The target is a SEL1-like repeat protein from Butyricicoccus, possibly one domain of a longer chain. The site is mostly helical, with tyrosines and aliphatic side chains flanked by acidic patches. The binder is a nanobody, and both chains are numbered sequentially, with no antibody numbering scheme. Every structure and outcome here is computed, with no experimental measurement behind it.

Target sequence: MKHINPGEQFRIPMDAVEDDVEKSGNKRLKTIWEKIQQEQDVDAMEYMSLAYIYGNSGLPASLEKGIGFLHLAAQGGCTTAQHYMADCYAYGIGVPQNIGLACRYYRLSTQDSDDELRETARRQLERLQTY

Starting nanobody: DVQLQESGGGLVQAGGSLRLSCAASGSLLDFYRVGWWRQAPGKEREFVARIIVVRGTELADSVKGRFTISIDSAENTLALQMNRLKPEDTAVYYCFASRRRRYWGQGTQVTVSS

Computed backbone of the complex, before any changes:
Amino acid sequence: MKHINPGEQFRIPMDAVEDDVEKSGNKRLKTIWEKIQQEQDVDAMEYMSLAYIYGNSGLPASLEKGIGFLHLAAQGGCTTAQHYMADCYAYGIGVPQNIGLACRYYRLSTQDSDDELRETARRQLERLQTY
Amino acid sequence: DVQLQESGGGLVQAGGSLRLSCAASGSLLDFYRVGWWRQAPGKEREFVARIIVVRGTELADSVKGRFTISIDSAENTLALQMNRLKPEDTAVYYCFASRRRRYWGQGTQVTVSS
Repeated sequence: MKHINPGEQFRIPMDAVEDDVEKSGNKRLKTIWEKIQQEQDVDAMEYMSLAYIYGNSGLPASLEKGIGFLHLAAQGGCTTAQHYMADCYAYGIGVPQNIGLACRYYRLSTQDSDDELRETARRQLERLQTY
Repeated sequence: DVQLQESGGGLVQAGGSLRLSCAASGSLLDFYRVGWWRQAPGKEREFVARIIVVRGTELADSVKGRFTISIDSAENTLALQMNRLKPEDTAVYYCFASRRRRYWGQGTQVTVSS
């Protein structure tokens, strides 16, 4: 399933992340990182994604690392992460633009409980009409 | 569970300015979206402005050029600067933040008189 597994494109540099977390001195971030490693915790992946994208919690800002964690969360079934991963593919944010993958992720994200995200995904699917 | 508290509303003459502020009990940078909606009497709540983690700032067409949204990370507050206010801007303004669910503030009244 080569086109369904973009994880090979977003290899997370585990040693570099470990170093970033240690240097941050942030105890909450350290707990979050441990949950990712020990439990593959999807909520923790989301937190790490946002922290890297914004450069929050003492992390150096890194769009690449942030999107890597966003992708992991999306693969873990987080519908909100699937929505924003779709945005990344639709607009080429940190990844090459890929309309097919954007549409796949928007469709997955239509299960999100947030009606604004569902409506946005529907509008994006209409706009991106690849058929 | 996060709590959001708006401040800065009030009565202002048309053409005037107001700055709304929203304080959060947790970091605003823990959310995919943060922003402002408003609701006028007898109308549906409508989008005003938001900051989206991967897409940046979005403003409703009706406020573009007049309103500015920003996060002050040091103060952990979300601000809405409203300039050249019009009577049609009269509404209750709600702060929101969203990650897994959407959180709303209690609202602050903005009244713009002619």

Each design is made from the best design so far and compared with it.

## Design 1: R102→S

The binder's R102, in CDR3, forms salt bridges with target D114 and D115. R102→S is a probable impairment of binding. Serine only grazes target E116, and likely lacks both the reach and the charge to engage this acidic patch.

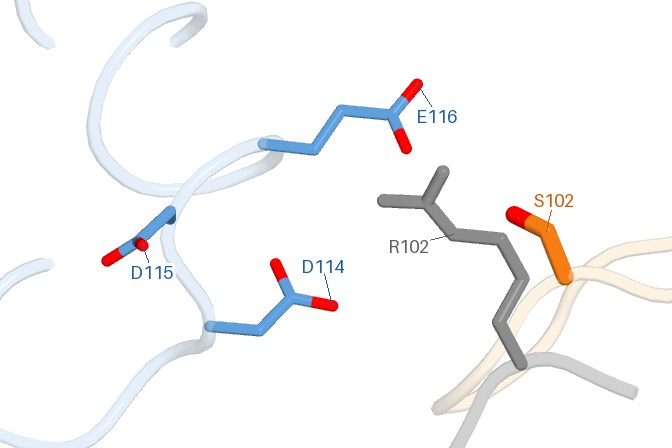
R102→S beside target D114, D115 and E116, with the old side chain gray, the new one orange and target residues blue. In every panel, a dashed line is a polar contact in that particular model; the text goes by what most predictions agree on, which may be fewer bonds.

## Design 2: R33→H

In CDR1, R33 pairs with target D114 and E116, lies against Y84 and L117, and hydrogen-bonds to Y84. According to the structural model, R33→H decreases binding. The variant cannot be placed reliably on the target, perhaps because a shorter, mostly neutral histidine cannot maintain those salt bridges.

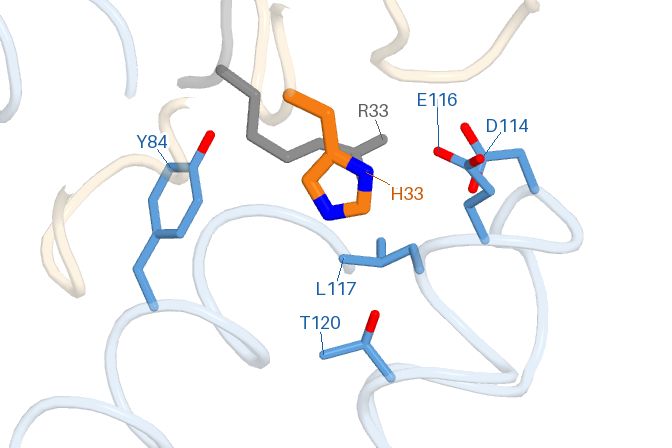
R33→H with target Y84, D114, E116 and L117.

## Design 3: R33→H + R50→H + R100→H

Alongside R33, the binder's R50 pairs with target E116, and its R100 with target D43 and E46. The computed verdict is greatly reduced binding. Again no dependable pose emerges. Removing positive charge from both acidic patches is a plausible cause, though the individual costs cannot be separated.

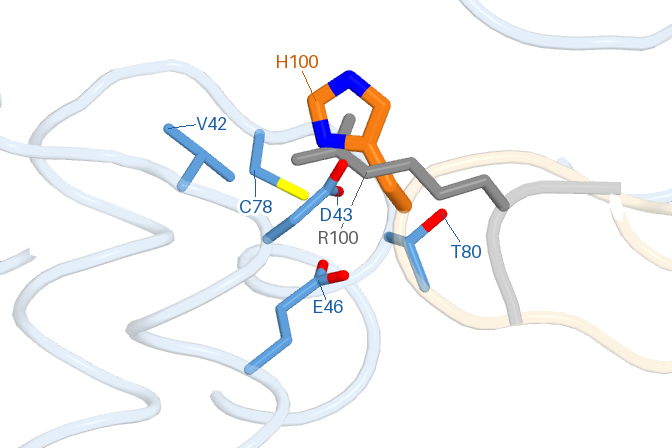
R100→H near target D43 and E46.

## Design 4: R99→L

In CDR3, R99 forms a salt bridge with target E46, rests on Y47 and hydrogen-bonds to the backbone of D43, while its own backbone bonds to T80. Variant R99→L shows a predicted loss in affinity. Leucine merely brushes target E46, L50 and T80, suggesting that hydrophobic bulk cannot replace arginine's polar tip.

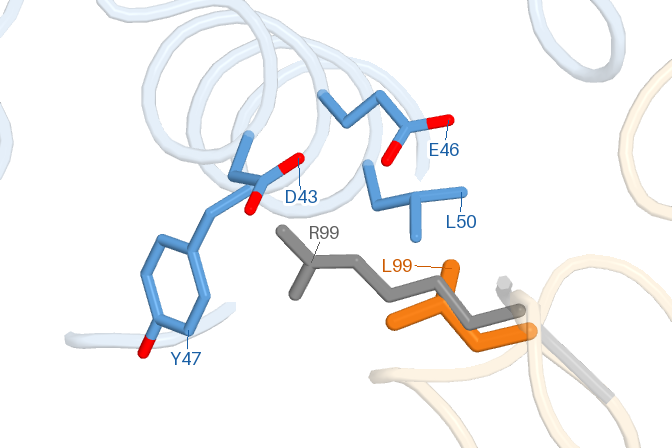
R99→L with target D43, E46, Y47 and L50.

## Design 5: V54→I

The binder's V54, in CDR2, sits against target Y84 and C88. The predicted call on V54→I is enhanced binding. Isoleucine contacts target C88 and I93, and the neighboring binder R55 gains a hydrogen bond to target Y91. The extra carbon probably fills this hydrophobic patch better. I54 is carried forward.

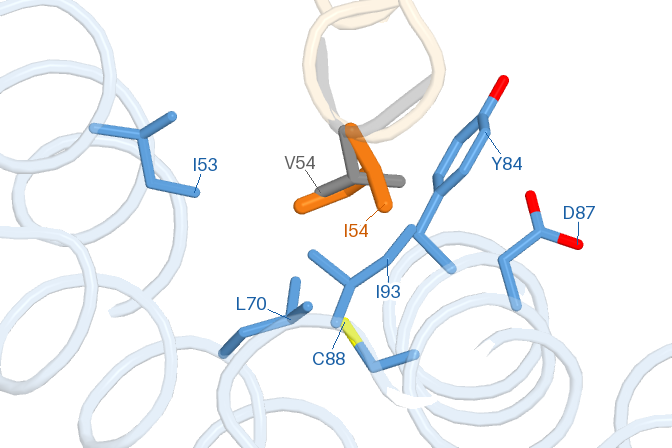
V54→I with target Y84, C88 and I93.

## Design 6: R102→L

The binder's R102 now pairs with target D114, D115 and E116. R102→L is a probable impairment of binding, and a large one. Leucine makes only glancing contact with D114 and E116. As with serine, the lost charge likely matters, and a greasy side chain is poor company for carboxylates.

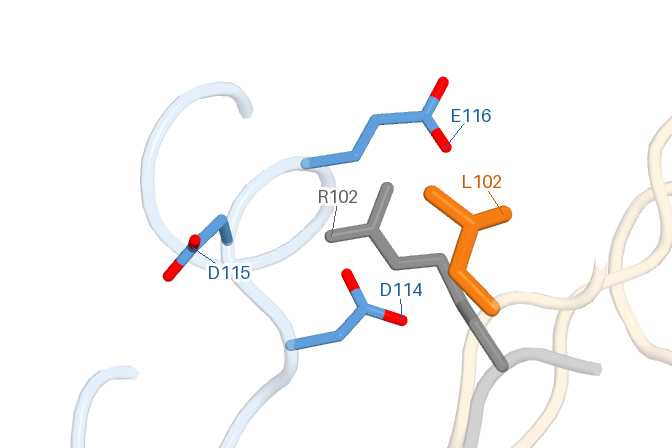
R102→L beside target D114, D115 and E116.

## Design 7: I52→T

In CDR2, I52 leans on target Y84. In the structural model, I52→T increases binding. Threonine touches target Y54 and Y84 only lightly, but binder V53 now reaches Y84 and binder I54 reaches D87. A smaller residue may let its neighbors settle closer, although binder R99 loses its bonds to target D43 and E46, and binder F31 its backbone bond to Y54. T52 is kept.

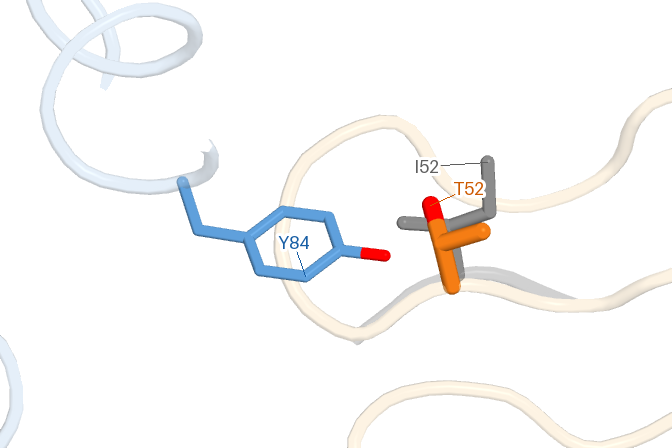
I52→T beside target Y84.

## Design 8: Y32→D

In CDR1, Y32 lies against target E46, L50, L70, T80 and Y84, and hydrogen-bonds to E46. The computed verdict on Y32→D is improved binding. Aspartate still contacts L50 and Y84 and hydrogen-bonds to the latter, while the binder's R99 and F31 regain their lost bonds. Those changes may outweigh placing a negative charge near target E46, but the contacts explain the gain only partly. D32 is kept.

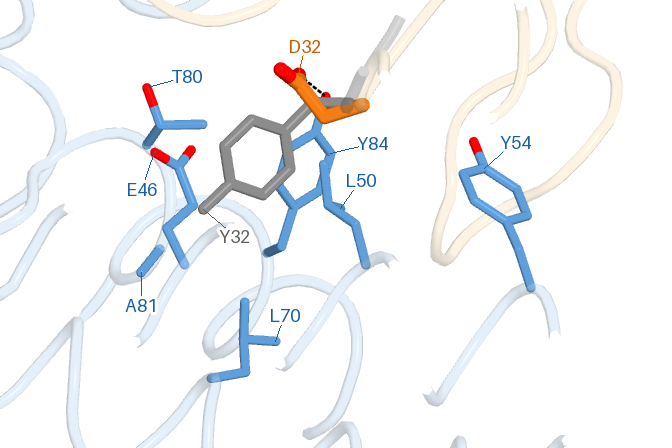
Y32→D among target E46, L50, L70, T80 and Y84.

## Design 9: S27→N + D32→Y + R99→N

The binder's S27 grazes target N56, its D32 bonds to target Y84, and its R99 engages target D43, E46, Y47 and L50. This variant shows a large predicted loss in affinity. N27 remains peripheral, Y32 recovers its broad packing, and N99 hardly reaches target E46 and T80. Undoing the previous substitution and removing the arginine probably both contribute.

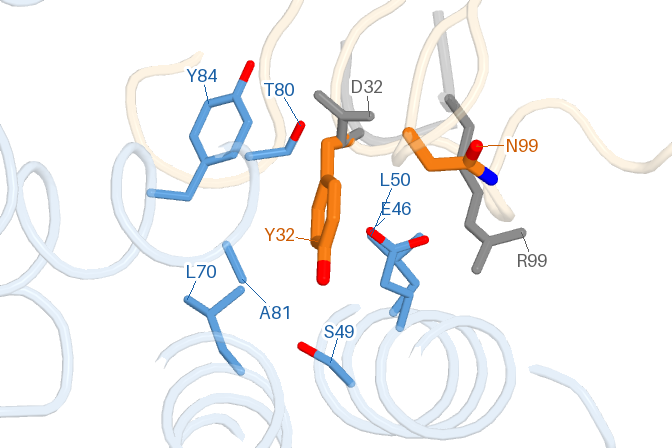
D32→Y + R99→N with target E46, L50, T80 and Y84.

## Design 10: L29→F + R55→I + R102→L

The binder's L29 rests on target Y54 and N56, its R55 lies along target D87 and Y91 and bonds to Y91, and its R102 pairs with target D114 and D115. The predicted call is sharply reduced binding. F29 only skims Y54, while I55 and L102 pack without the arginines' polar bonds. R102→L was costly alone and may account for much of this.

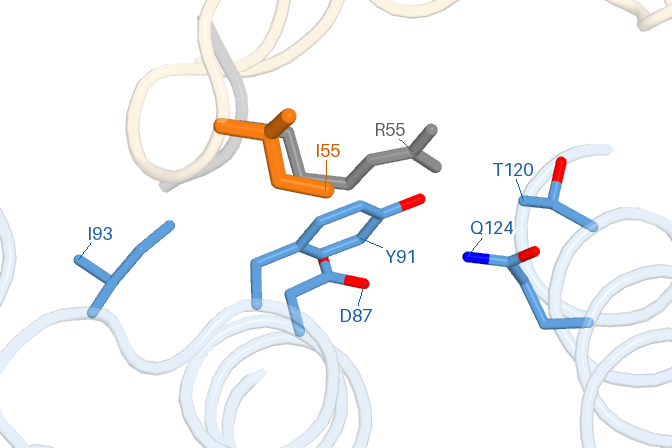
R55→I near target D87 and Y91.

## Design 11: F31→L + T52→R + R100→N

The backbone of binder F31 bonds to target Y54, binder T52 touches target Y84, and binder R100 pairs with target D43. Together, these substitutions probably impair binding severely. L31 keeps the backbone bond and R52 bonds to target H83 and D87, but N100 makes no lasting contact and binder R99 loses its hydrogen bond to D43. Loosening around D43 or crowding at position 52 could be responsible.

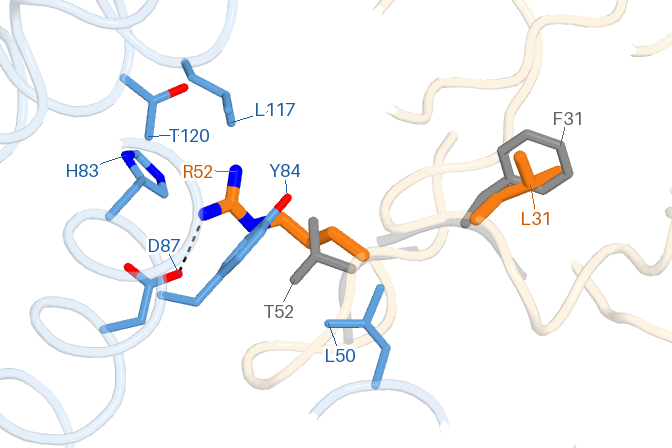
T52→R + F31→L with target L50, H83, Y84 and D87.

## Design 12: V53→A

In CDR2, V53 nestles among target L50, I53, Y54 and Y84. According to the model, V53→A decreases binding. Alanine retains only Y54, presumably leaving a gap in this hydrophobic cluster.

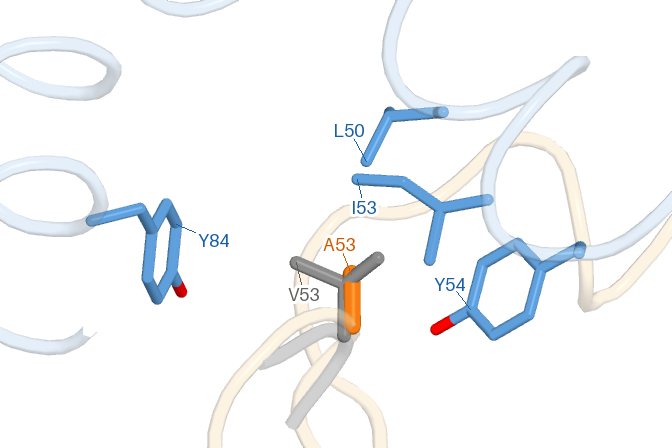
V53→A among target L50, I53, Y54 and Y84.

## Design 13: R99→K

The binder's R99 bonds to target D43 and E46 and lies against Y47 and L50. The computed verdict on R99→K is reduced binding. Lysine loses those contacts and ends up near the similarly charged target R28. Positive charge alone seems insufficient here, where arginine's flat guanidinium group can bond in several directions.

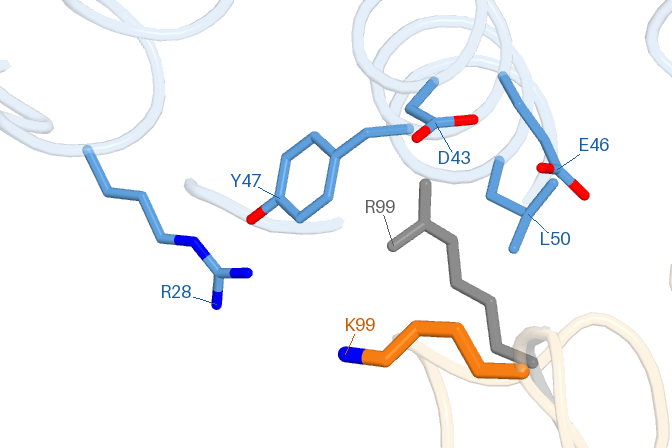
R99→K with target R28, D43, E46 and Y47.

## Design 14: F31→H + T57→E + R102→K

Binder F31 bonds to target Y54 through its backbone, binder T57 has no stable target contact, and binder R102 pairs with target D114 and D115. This variant shows a predicted gain in affinity. H31 keeps the backbone bond, E57 also lacks stable contact, and K102 pairs with target E116 instead. Binder R50 adds a hydrogen bond to target T120. No single substitution can be credited, but lysine preserves the charge that serine and leucine removed. All three are carried forward.

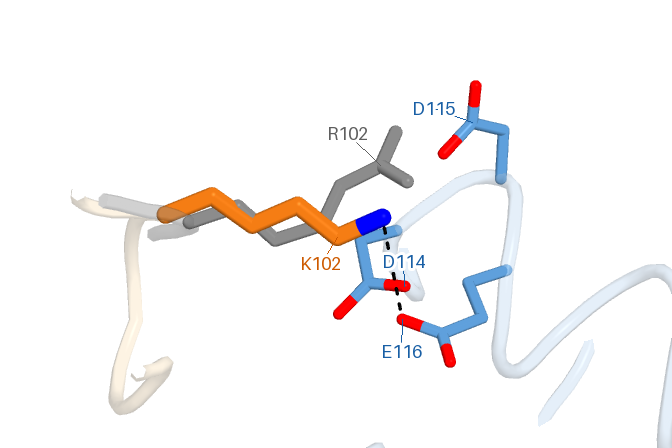
R102→K beside target D114, D115 and E116.

## Design 15: I54→D

The binder's I54 now sits among target L70, Y84, D87, C88 and I93. The predicted call on I54→D is greatly reduced binding. No trustworthy pose is found. Burying a carboxylate in a mostly hydrophobic patch, next to target D87, would likely be costly.

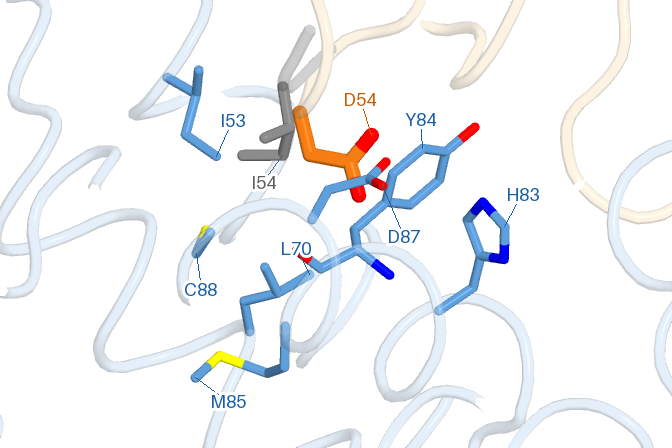
I54→D, laid onto the earlier design's pose, with target L70, Y84, D87 and C88.

## Design 16: S27→R

In CDR1, S27 makes only slight contact with target N56. S27→R is a probable wash for binding. Arginine lies against N56 and hydrogen-bonds to target S57, but binder L29 and D30 give up some contacts with target N56 and Y47. The gains and losses may cancel, and S27 stays.

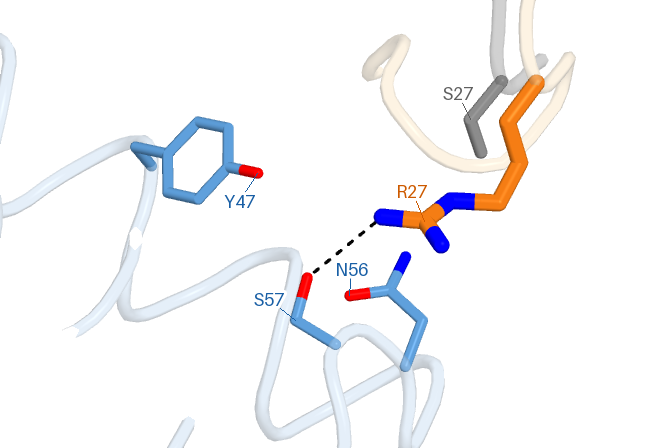
S27→R near target Y47, N56 and S57.

## Design 17: L29→F

The binder's L29 rests on target Y54 and N56. In the model, L29→F leaves binding essentially unaffected. Phenylalanine covers the same residues, so its larger ring apparently adds little. L29 stays.

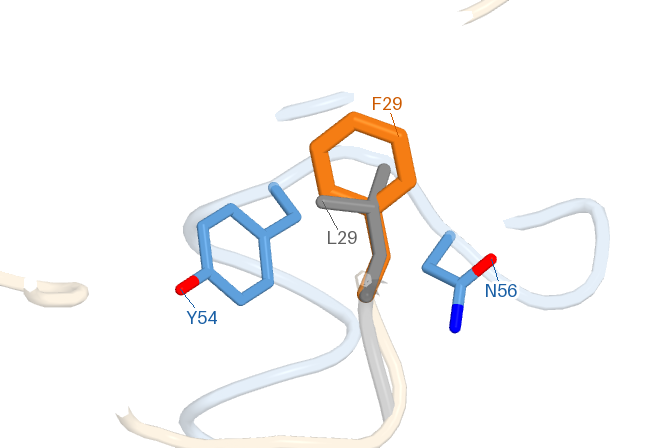
L29→F beside target Y54 and N56.

## The overall best and what the target wants

Design 14 is the best overall, carrying F31→H + Y32→D + I52→T + V54→I + T57→E + R102→K. It is predicted to bind far better than the starting nanobody, with a confidently modelled interface.

Final sequence: DVQLQESGGGLVQAGGSLRLSCAASGSLLDHDRVGWWRQAPGKEREFVARITVIRGEELADSVKGRFTISIDSAENTLALQMNRLKPEDTAVYYCFASRRRKYWGQGTQVTVSS

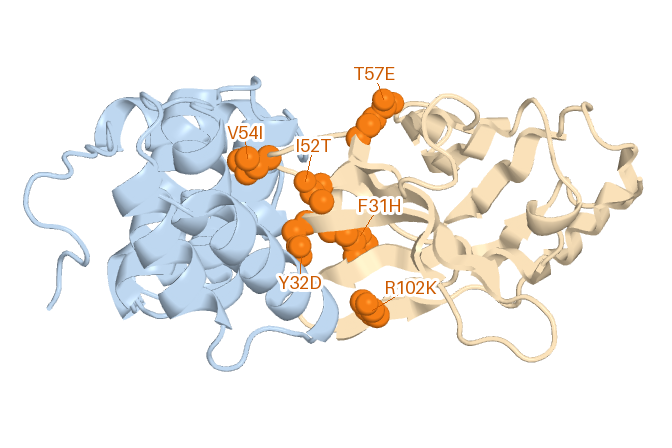
The final complex, with the target pale blue, the binder pale orange and side chains that differ from the start as orange spheres.

The predictions favor a hydrophobic center flanked by positive charges. At the center, binder position 53 suits valine against target L50, I53, Y54 and Y84, and position 54 suits isoleucine reaching toward target C88 and I93. Nearby, the smaller, polar T52 and D32 are preferred to the binder's original residues.

On one flank, target D43 and E46 favor arginine specifically at binder position 99, supported by R100. On the other, target D114 to E116 favor R33 and a long cation, arginine or lysine, at binder position 102. Binder R50, R55 and R100 also make polar contacts, though none was tested alone. Binder positions 27 and 29 tolerate the single substitutions tried.

The changes to avoid, on these predictions, are shrinking binder position 53, putting an acid at 54, and neutralizing the residues that face either acidic patch.